# Fitting a nanobody to Exodeoxyribonuclease X

This site on Exodeoxyribonuclease X from Alicyclobacillus sets aromatic and aliphatic side chains beside positive charges and exposed loop backbone. A binder has to cover the oily surface while providing partners for any polar groups it takes away from water.

Target sequence: MRIQDTRFVVLDTETTGLDPTIHRIVDISLVEVSKNGIRPLYQTLVNPQQTIPPEASEVHHITNRQVKDKPTWKEVWPTILTHIQDAVRVAHNAKFDRSFLPETHRPWICS

Starting nanobody: QVQLVESVGGLVQPGDSLRLSCAASGPTAGLYSIAWFRQVPGKEREFVSHISVDGTANYADSVEGRFTISRDSAKRTVYLQMNTLAPEDTAAYYCAALPFFGFGYLEEDAYDSWGQGTLVTVSS

This is the structural model for those sequences.
């Protein structure tokens, strides 16, 4: 497999807060990065099944009203898998990138 | 889509050690974080430990310092080393899989897949 044919996927999430023990995802976006540039793959709001605190909404501008009728993370995950299961590398944004990568070699992209 | 199989548990004495394993299979198994929960009959299932995809470990206060969770990515297996076992550690132990970026890892309803459970008994 040649490096220039390698498929990279970058994930960016927004959450109800920064504590992974209790906070949930409210937005996820995926982009493909390759020698041909950056291509959007998928984006969705996610129903976190909990209240979004005002502090979080001030950062990402996502409100409880916007997510109440959206799919939950469990419902979204199978679709996420279709985009990342054949990728050589998967990255999260700068804040979480190294904690969640299944592979350690990938370009960093901030949004 | 992830299948989880726990090792056989056991009957041990107070102060003994025991290691449990959780083998994950499926083409996307490497994209899940893994946790251990335990349940005493008649009580709610409680969190024991969690290990992220990158290997970051977290523990319940009741087991911190005694239990160690680790991950062998090549074998797709997560281990729970349980040292200094006490009678209060007697429970059915379950491994569970949480999708990549798994927030809410203390909460049972966040987990996609569960093993069948394995009994650990600590007696005198």
């Amino acid at each position: 497999m040649r490096i220039q044919d390698t498929r990279f996927v970058v994930l960016d999430t927004e959450t109800t807060g920064l504590d992974p023990t209790i906070h949930r995802i409210v937005d996820i976006s995926l982009v493909e990065v390759s020698k041909n540039g950056i291509r959007p793959l998928y984006q969705t709001l996610v129903n976190p099944q909990q209240t979004i605190p005002p502090e979080a909404s001030e950062v990402h501008h996502i409100t409880n009203r916007q997510v109440k009728d959206k799919p939950t993370w469990k419902e979204v995950w199978p679709t996420i898998l279709t985009h990342i299961q054949d990728a050589v590398r998967v990255a999260h944004n700068a804040k979480f990138d190294r904690s969640f990568l299944p592979e350690t070699h990938r370009p960093w992209i901030c949004s | 889509q992830v299948q989880l199989v726990e090792s056989v548990g056991g009957l041990v004495q107070p102060g003994d050690s025991l290691r449990l394993s959780c083998a994950a299979s499926g083409p996307t198994a490497g994209l899940y974080s893994i946790a251990w929960f335990r349940q005493v009959p008649g009580k709610e299932r409680e969190f024991v430990s969690h290990i992220s995809v990158d290997g970051t470990a977290n523990y319940a206060d009741s087991v911190e310092g005694r239990f160690t969770i680790s991950r062998d990515s090549a074998k797709r297996t997560v281990y729970l080393q349980m040292n200094t076992l006490a009678p209060e550690d007697t429970a059915a132990y379950y491994c569970a899989a949480l999708p990549f970026f798994g927030f809410g890892y203390l909460e049972e309803d966040a987990y996609d897949s569960w093993g069948q459970g394995t009994l650990v008994t600590v007696s005198s």

All structures and outcomes here are computed predictions, unverified by experiment. Residues are numbered sequentially along each chain, without an antibody numbering scheme.

At the start, the nanobody's CDR1 loop lies against the target's helical Trp77, Leu81 and Ile84. CDR3 spans target Trp73 and Trp77, strand residues including Leu11 and His92, and the loop from Pro20 to Ile25. Each variant is compared with the parent sequence, meaning the best design so far.

## p.Pro99Leu

Q: Does the p.Pro99Leu variant show enhanced predicted affinity over the parent sequence?

A: No, diminished. Pro99 in CDR3 rests against target Trp73 and Trp77, whereas the leucine variant cannot be placed reliably. Leucine is also hydrophobic, but it lacks the ring that probably holds this backbone in shape.

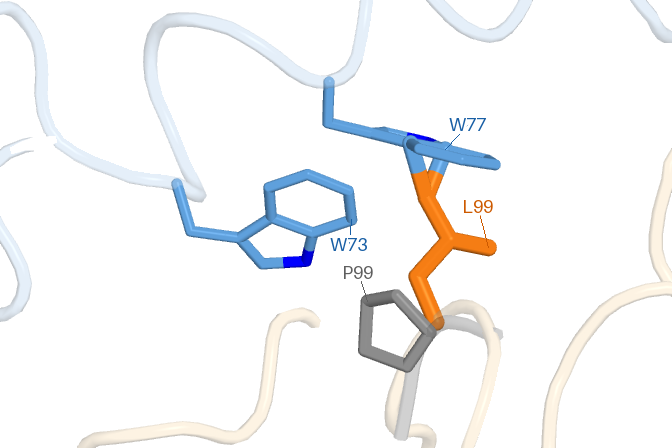
The p.Pro99Leu replacement beside target Trp73 and Trp77, with the old side chain gray, the new one orange and target residues blue. Only one of the repeated predictions is pictured each time, with dashes for its possible hydrogen bonds; the text follows the consensus of the predictions, so the two can differ.

## p.Leu31Ile

Q: Does p.Leu31Ile gain or lose affinity for the target in the model?

A: It loses affinity. Leu31 in CDR1 touches target Ile84, and with isoleucine the binding position becomes uncertain. These side chains are isomers, so shape is the likely issue: isoleucine branches closer to the backbone.

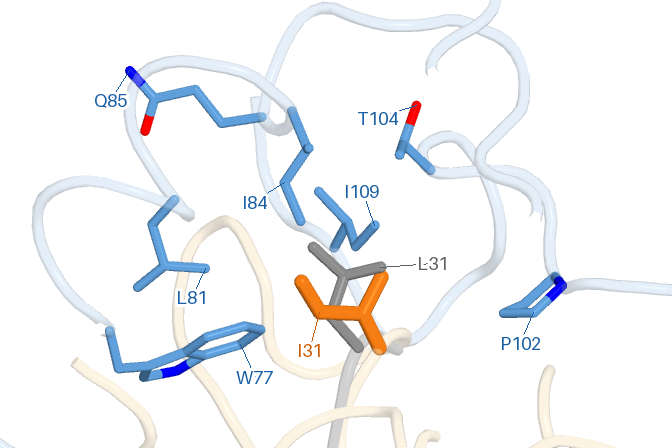
The p.Leu31Ile replacement with target Trp77, Leu81, Ile84 and Gln85.

## p.Asp54Glu

Q: Should p.Asp54Glu go into an affinity-maturation round?

A: Optional; predicted binding seems unaffected. The replacement lengthens a CDR2 side chain while keeping its charge, and neither version makes a lasting contact with the target. The parent sequence keeps aspartate.

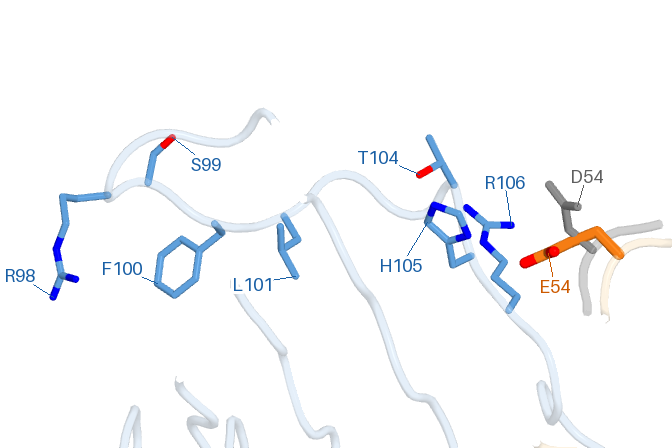
The p.Asp54Glu replacement with target Arg98, Ser99, His105 and Arg106.

## p.Pro99Arg

Q: Is predicted binding better after p.Pro99Arg, or not?

A: It is worse. Proline's contacts with target Trp73 and Trp77 give way to an unresolved arrangement. Arginine can lie favorably against aromatic rings, but like leucine it is larger and more flexible than proline, which may explain both results.

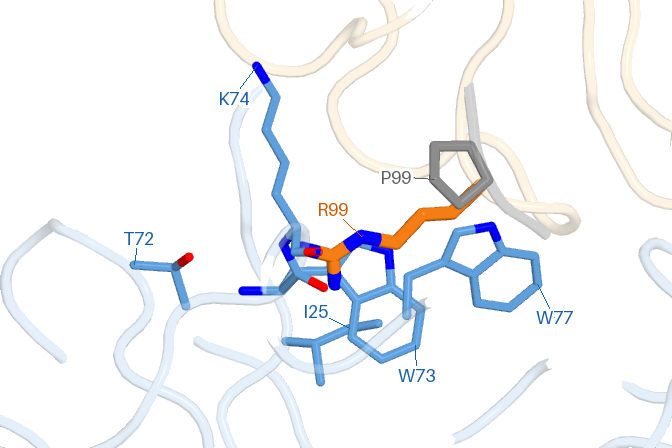
The p.Pro99Arg variant laid onto the parent's pose, near target Trp73, Lys74 and Trp77.

## p.Leu31Arg and p.Tyr32Trp

Q: Do p.Leu31Arg and p.Tyr32Trp together enhance predicted affinity?

A: No, they diminish it, and the model finds no dependable fit. In the parent's CDR1, Leu31 meets target Ile84, while Tyr32 lies against target Trp77 and hydrogen-bonds to it. Arginine brings charge to an oily contact, and tryptophan adds bulk while removing the hydroxyl. Either could be responsible.

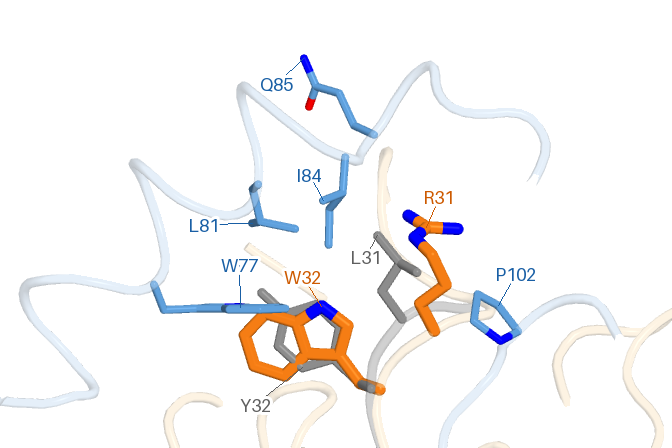
The p.Leu31Arg and p.Tyr32Trp variant laid onto the parent's pose, near target Trp77, Leu81 and Ile84.

## p.Gly104Tyr and p.Ala110Tyr

Q: Is affinity expected to rise or fall with p.Gly104Tyr and p.Ala110Tyr?

A: It falls, and the complex is no longer well defined. In the parent's CDR3, Gly104 hydrogen-bonds backbone to backbone with target Pro20 and His23, while Ala110 only grazes target Lys74. Large rings may crowd either position, but this variant cannot separate their effects.

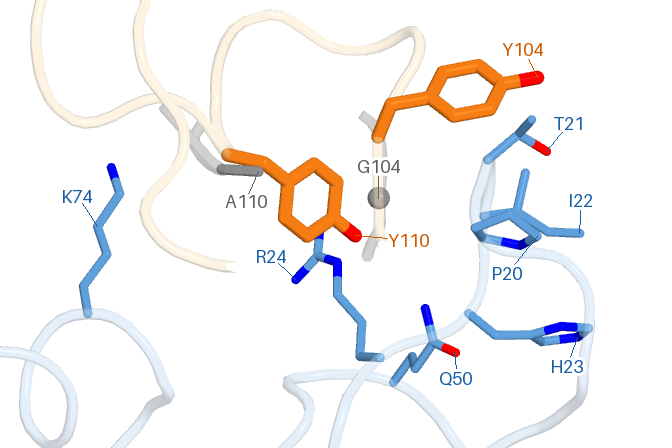
The p.Gly104Tyr and p.Ala110Tyr variant laid onto the parent's pose, near target Pro20, His23 and Lys74.

## p.Gly104Trp

Q: Is p.Gly104Trp worth taking into affinity maturation?

A: No; it seems to undermine predicted binding. Changing Gly104 alone is enough to leave the nanobody without a convincing placement. Its backbone bonds to target Pro20 and His23 probably require a close approach or a turn that bulky aromatic residues obstruct.

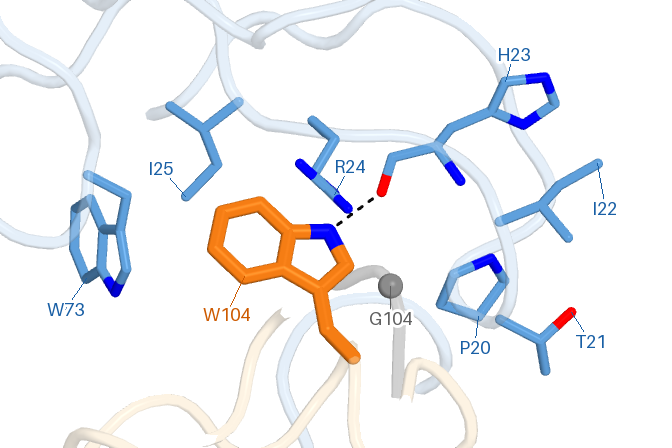
The p.Gly104Trp replacement beside the target loop from Pro20 to Ile25.

## p.Asp54Thr

Q: Does the model bind the target better after p.Asp54Thr?

A: No, worse. The threonine variant has no trustworthy binding position, even though Asp54 in CDR2 has no persistent target contact to lose. The contacts do not explain this result.

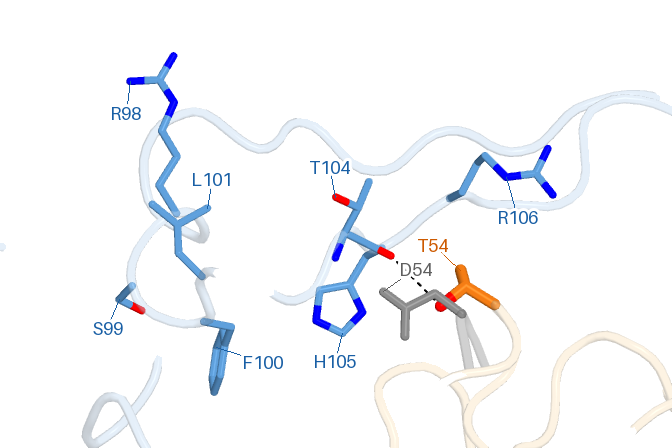
The p.Asp54Thr replacement with target Arg98, Ser99, His105 and Arg106.

## p.Phe103Leu and p.Glu107Gln

Q: Does the variant with p.Phe103Leu and p.Glu107Gln show enhanced predicted affinity?

A: Yes, enhanced, and it becomes the parent sequence. In CDR3, Leu103 keeps phenylalanine's contacts with target Thr15, Pro20 and Ile25 and adds His23 and Arg24. Gln107 trades glutamate's salt bridge with target Arg24 for a hydrogen bond, and it both touches target Ile22 and bonds to its backbone.

Leucine may fit the loop more closely, and an amide can donate hydrogen bonds as well as accept them. Neither replacement is tested alone, so the credit belongs to the pair.

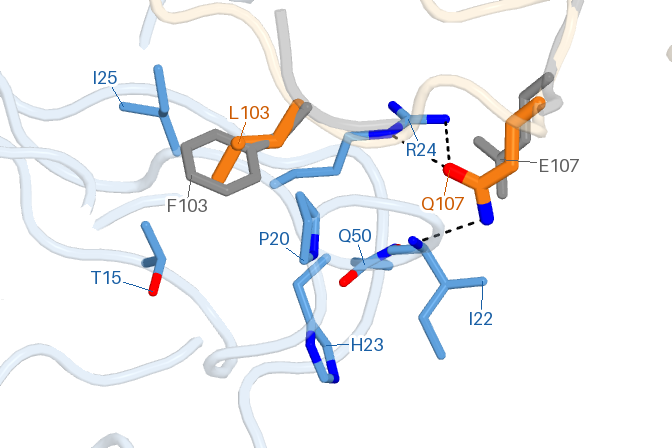
The p.Phe103Leu and p.Glu107Gln replacements with target Thr15, Pro20, Ile22, His23, Arg24 and Ile25.

## p.Phe100Glu

Q: Does p.Phe100Glu gain or lose predicted affinity compared with the new parent sequence?

A: It gains affinity and is carried forward. Phe100 in CDR3, well packed in the starting design, by now only brushes target Trp73 and Trp77. Glu100 lies against Trp77 and target Arg89, forming a salt bridge with the latter. The nanobody shifts, and its Phe101 leaves Trp73 and meets Arg89. Exchanging an underused ring for a charge pair plausibly helps, though the shift may also contribute.

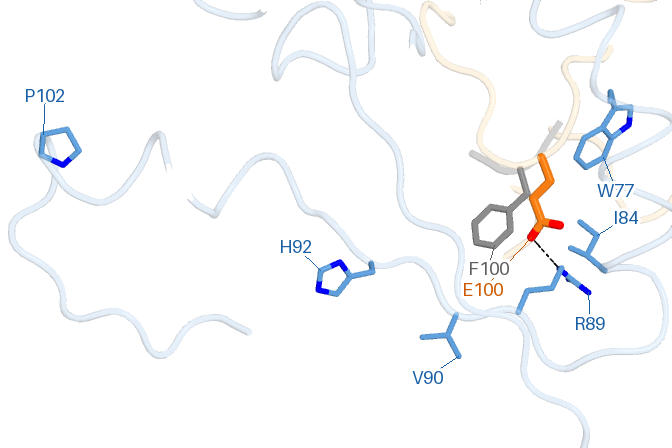
The p.Phe100Glu replacement with target Trp77, Arg89, Val90 and His92.

## p.Leu106Gly

Q: Should p.Leu106Gly be included in affinity maturation?

A: Yes; it seems to boost predicted binding and joins the parent sequence. This CDR3 position loses its side-chain contact with target Thr21 but keeps its backbone hydrogen bond there. Nanobody Leu31 also loses touch with target Trp77 and Leu81, and nanobody Tyr32 loses its hydrogen bond to Trp77. These losses do not explain the gain; perhaps glycine lets the loop turn with less strain.

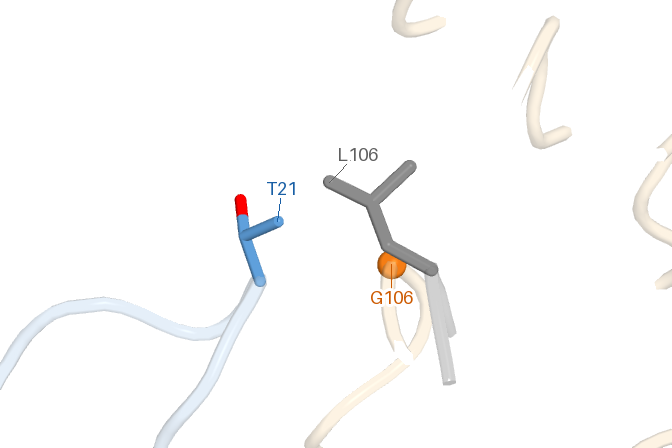
The p.Leu106Gly replacement beside target Thr21.

## p.Tyr111Ala

Q: Is binding predicted to be better after p.Tyr111Ala, or not?

A: Better, yes, and this variant becomes the parent sequence. Tyr111 in CDR3 no longer holds a steady target contact, while Ala111 restores the starting design's backbone hydrogen bond to target Lys74. The nanobody shifts again, bringing its Leu31 against target Leu81, Ile84 and Gln85.

Nanobody Glu100 parts from target Trp77 and Arg89, and nanobody Phe101 also leaves Arg89, so the salt bridge appears dispensable. Removing the tyrosine ring may allow a better overall seating.

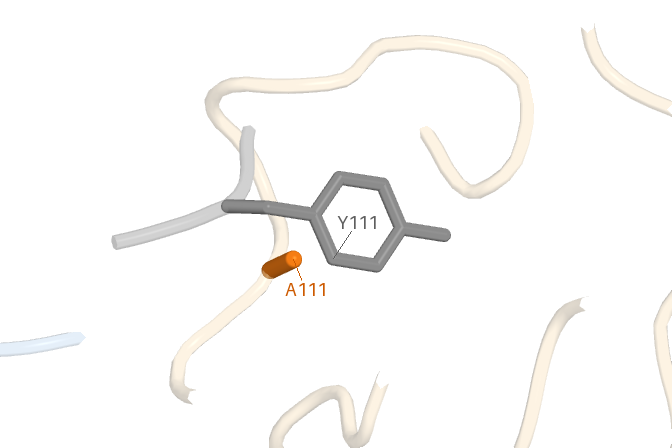
The p.Tyr111Ala replacement, with no target residue close enough to be drawn.

## p.Ala111Gly

Q: Does p.Ala111Gly enhance predicted affinity over the parent sequence?

A: No, it diminishes it. The backbone hydrogen bond to target Lys74 remains, so the contacts offer no explanation. Alanine may strike a balance here, less bulky than tyrosine and less flexible than glycine.

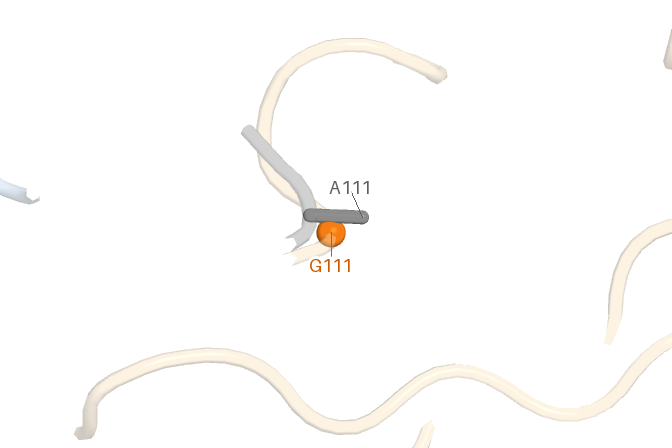
The p.Ala111Gly replacement, with no target residue close enough to be drawn.

## p.Asp54Pro

Q: Does modelled affinity go up or down with p.Asp54Pro?

A: Neither; it is roughly conserved. Proline brings this CDR2 position against target Trp108, where aspartate has no stable partner. The added contact yields no clear advantage, and the parent sequence keeps Asp54.

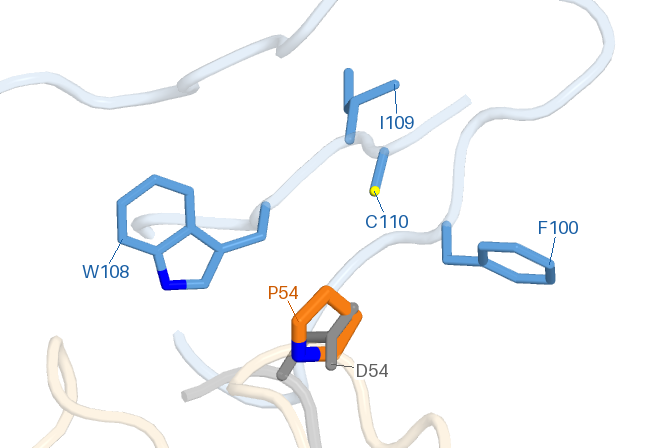
The p.Asp54Pro replacement with target Phe100, Trp108, Ile109 and Cys110.

## p.Tyr32Met

Q: Does p.Tyr32Met belong in an affinity-maturation round?

A: No; it seems to weaken predicted binding. In the current parent sequence, Tyr32 in CDR1 again both touches and hydrogen-bonds to target Trp77. Methionine preserves only the packing, suggesting that tyrosine's hydroxyl, its ring shape or both matter.

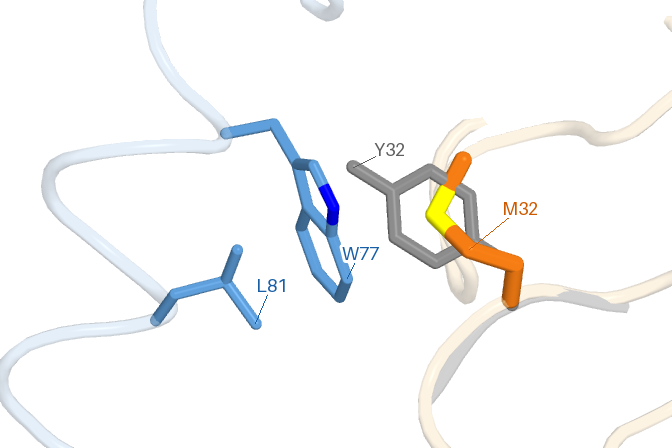
The p.Tyr32Met replacement with target Trp77 and Leu81.

## p.Leu103Tyr

Q: Does p.Leu103Tyr make predicted binding better?

A: No, it makes it worse. Leu103 nestles against target Thr15, Pro20 and His23. Tyrosine instead meets target Arg24, Trp73 and Lys74, hydrogen-bonding to the Lys74 backbone, and neighboring nanobody Gly104 loses its backbone bond to Pro20.

Nanobody Tyr32, Glu100 and Gln107 gain contacts with target Leu81, Trp77 and Ile22, respectively, but these evidently do not compensate. The larger, more polar side chain probably disturbs the fit between the loops.

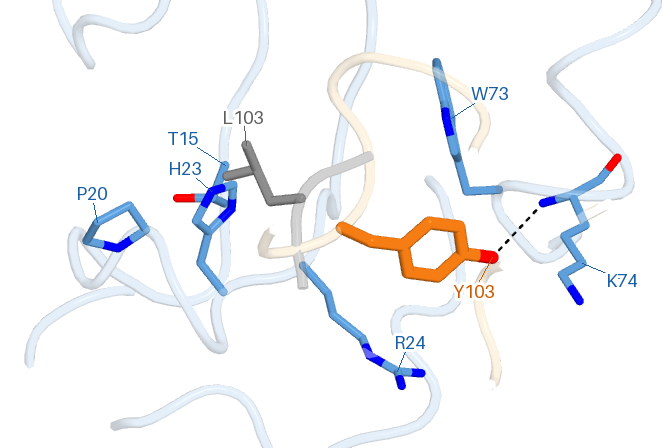
The p.Leu103Tyr replacement with target Thr15, Pro20, His23, Arg24, Trp73 and Lys74.

## p.Thr28Ser

Q: Does the p.Thr28Ser variant show enhanced predicted affinity?

A: No, comparable. Serine keeps this CDR1 position's contact with target Leu81 and adds a hydrogen bond to target Gln85. That bond may merely replace one with water, or offset the lost methyl group. The parent sequence keeps Thr28.

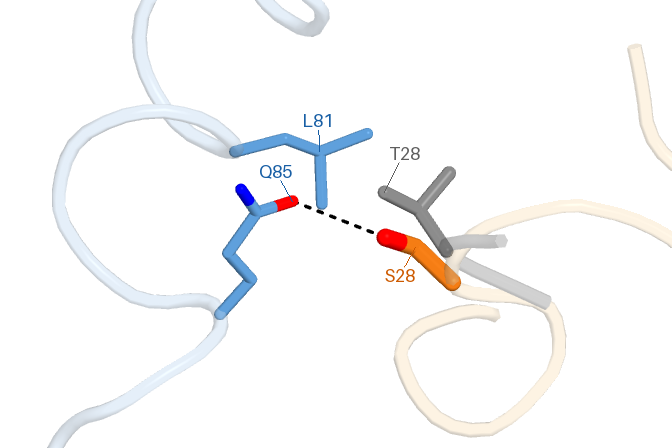
The p.Thr28Ser replacement with target Leu81 and Gln85.

## The resulting design

The best design carries p.Phe100Glu, p.Phe103Leu, p.Leu106Gly, p.Glu107Gln and p.Tyr111Ala, all in CDR3. It is predicted to bind far better than the starting nanobody, and its interface is modelled with confidence.

Final sequence: QVQLVESVGGLVQPGDSLRLSCAASGPTAGLYSIAWFRQVPGKEREFVSHISVDGTANYADSVEGRFTISRDSAKRTVYLQMNTLAPEDTAAYYCAALPEFGLGYGQEDAADSWGQGTLVTVSS

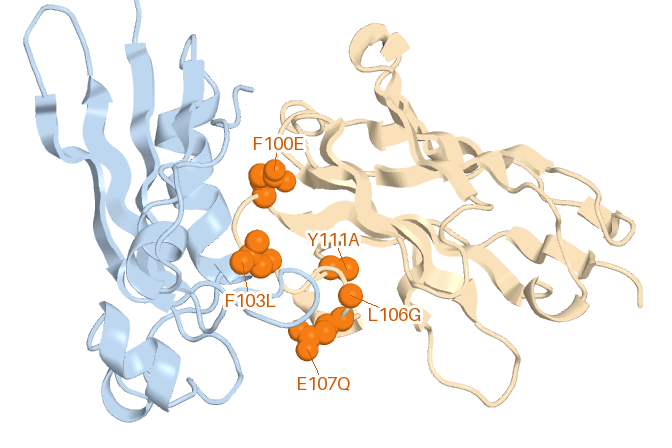
The whole final complex, with the target pale blue, the nanobody pale orange and side chains that differ from the start shown as orange spheres.

## What this target wants from a binder

On the target's hydrophobic surface, the predictions favor closely fitted side chains. Binder Pro99 lies against target Trp73 and Trp77, while binder Phe101, which is never varied, covers both along with Leu11 and His92. In CDR1, binder Tyr32 offers Trp77 a ring and a hydrogen bond, Leu31 meets target Leu81, Ile84 and Gln85, and position 28 accepts threonine or serine beside Leu81.

Along the target loop from Pro20 to Ile25, the predictions favor backbone pairing, supplied by binder Gly102, Gly104, Tyr105 and Gly106. Binder Leu103 and Gln107, supported as a pair, add aliphatic packing and a neutral hydrogen-bonding group. Binder Asp109 forms a salt bridge with target Arg24 and, like Ala111, reaches target Lys74 through a backbone hydrogen bond. Glutamate is favored over phenylalanine at binder position 100, although its final contact is a backbone bond to target Trp73.

In the binder, the predictions argue against bulky rings at 104, leucine or arginine at 99, isoleucine at 31, methionine at 32, threonine at 54, tyrosine at 103, and either tyrosine or glycine at 111. Overall, they favor a compact CDR3 whose backbone can meet the target, and an extra contact is not in itself a sign of a better design.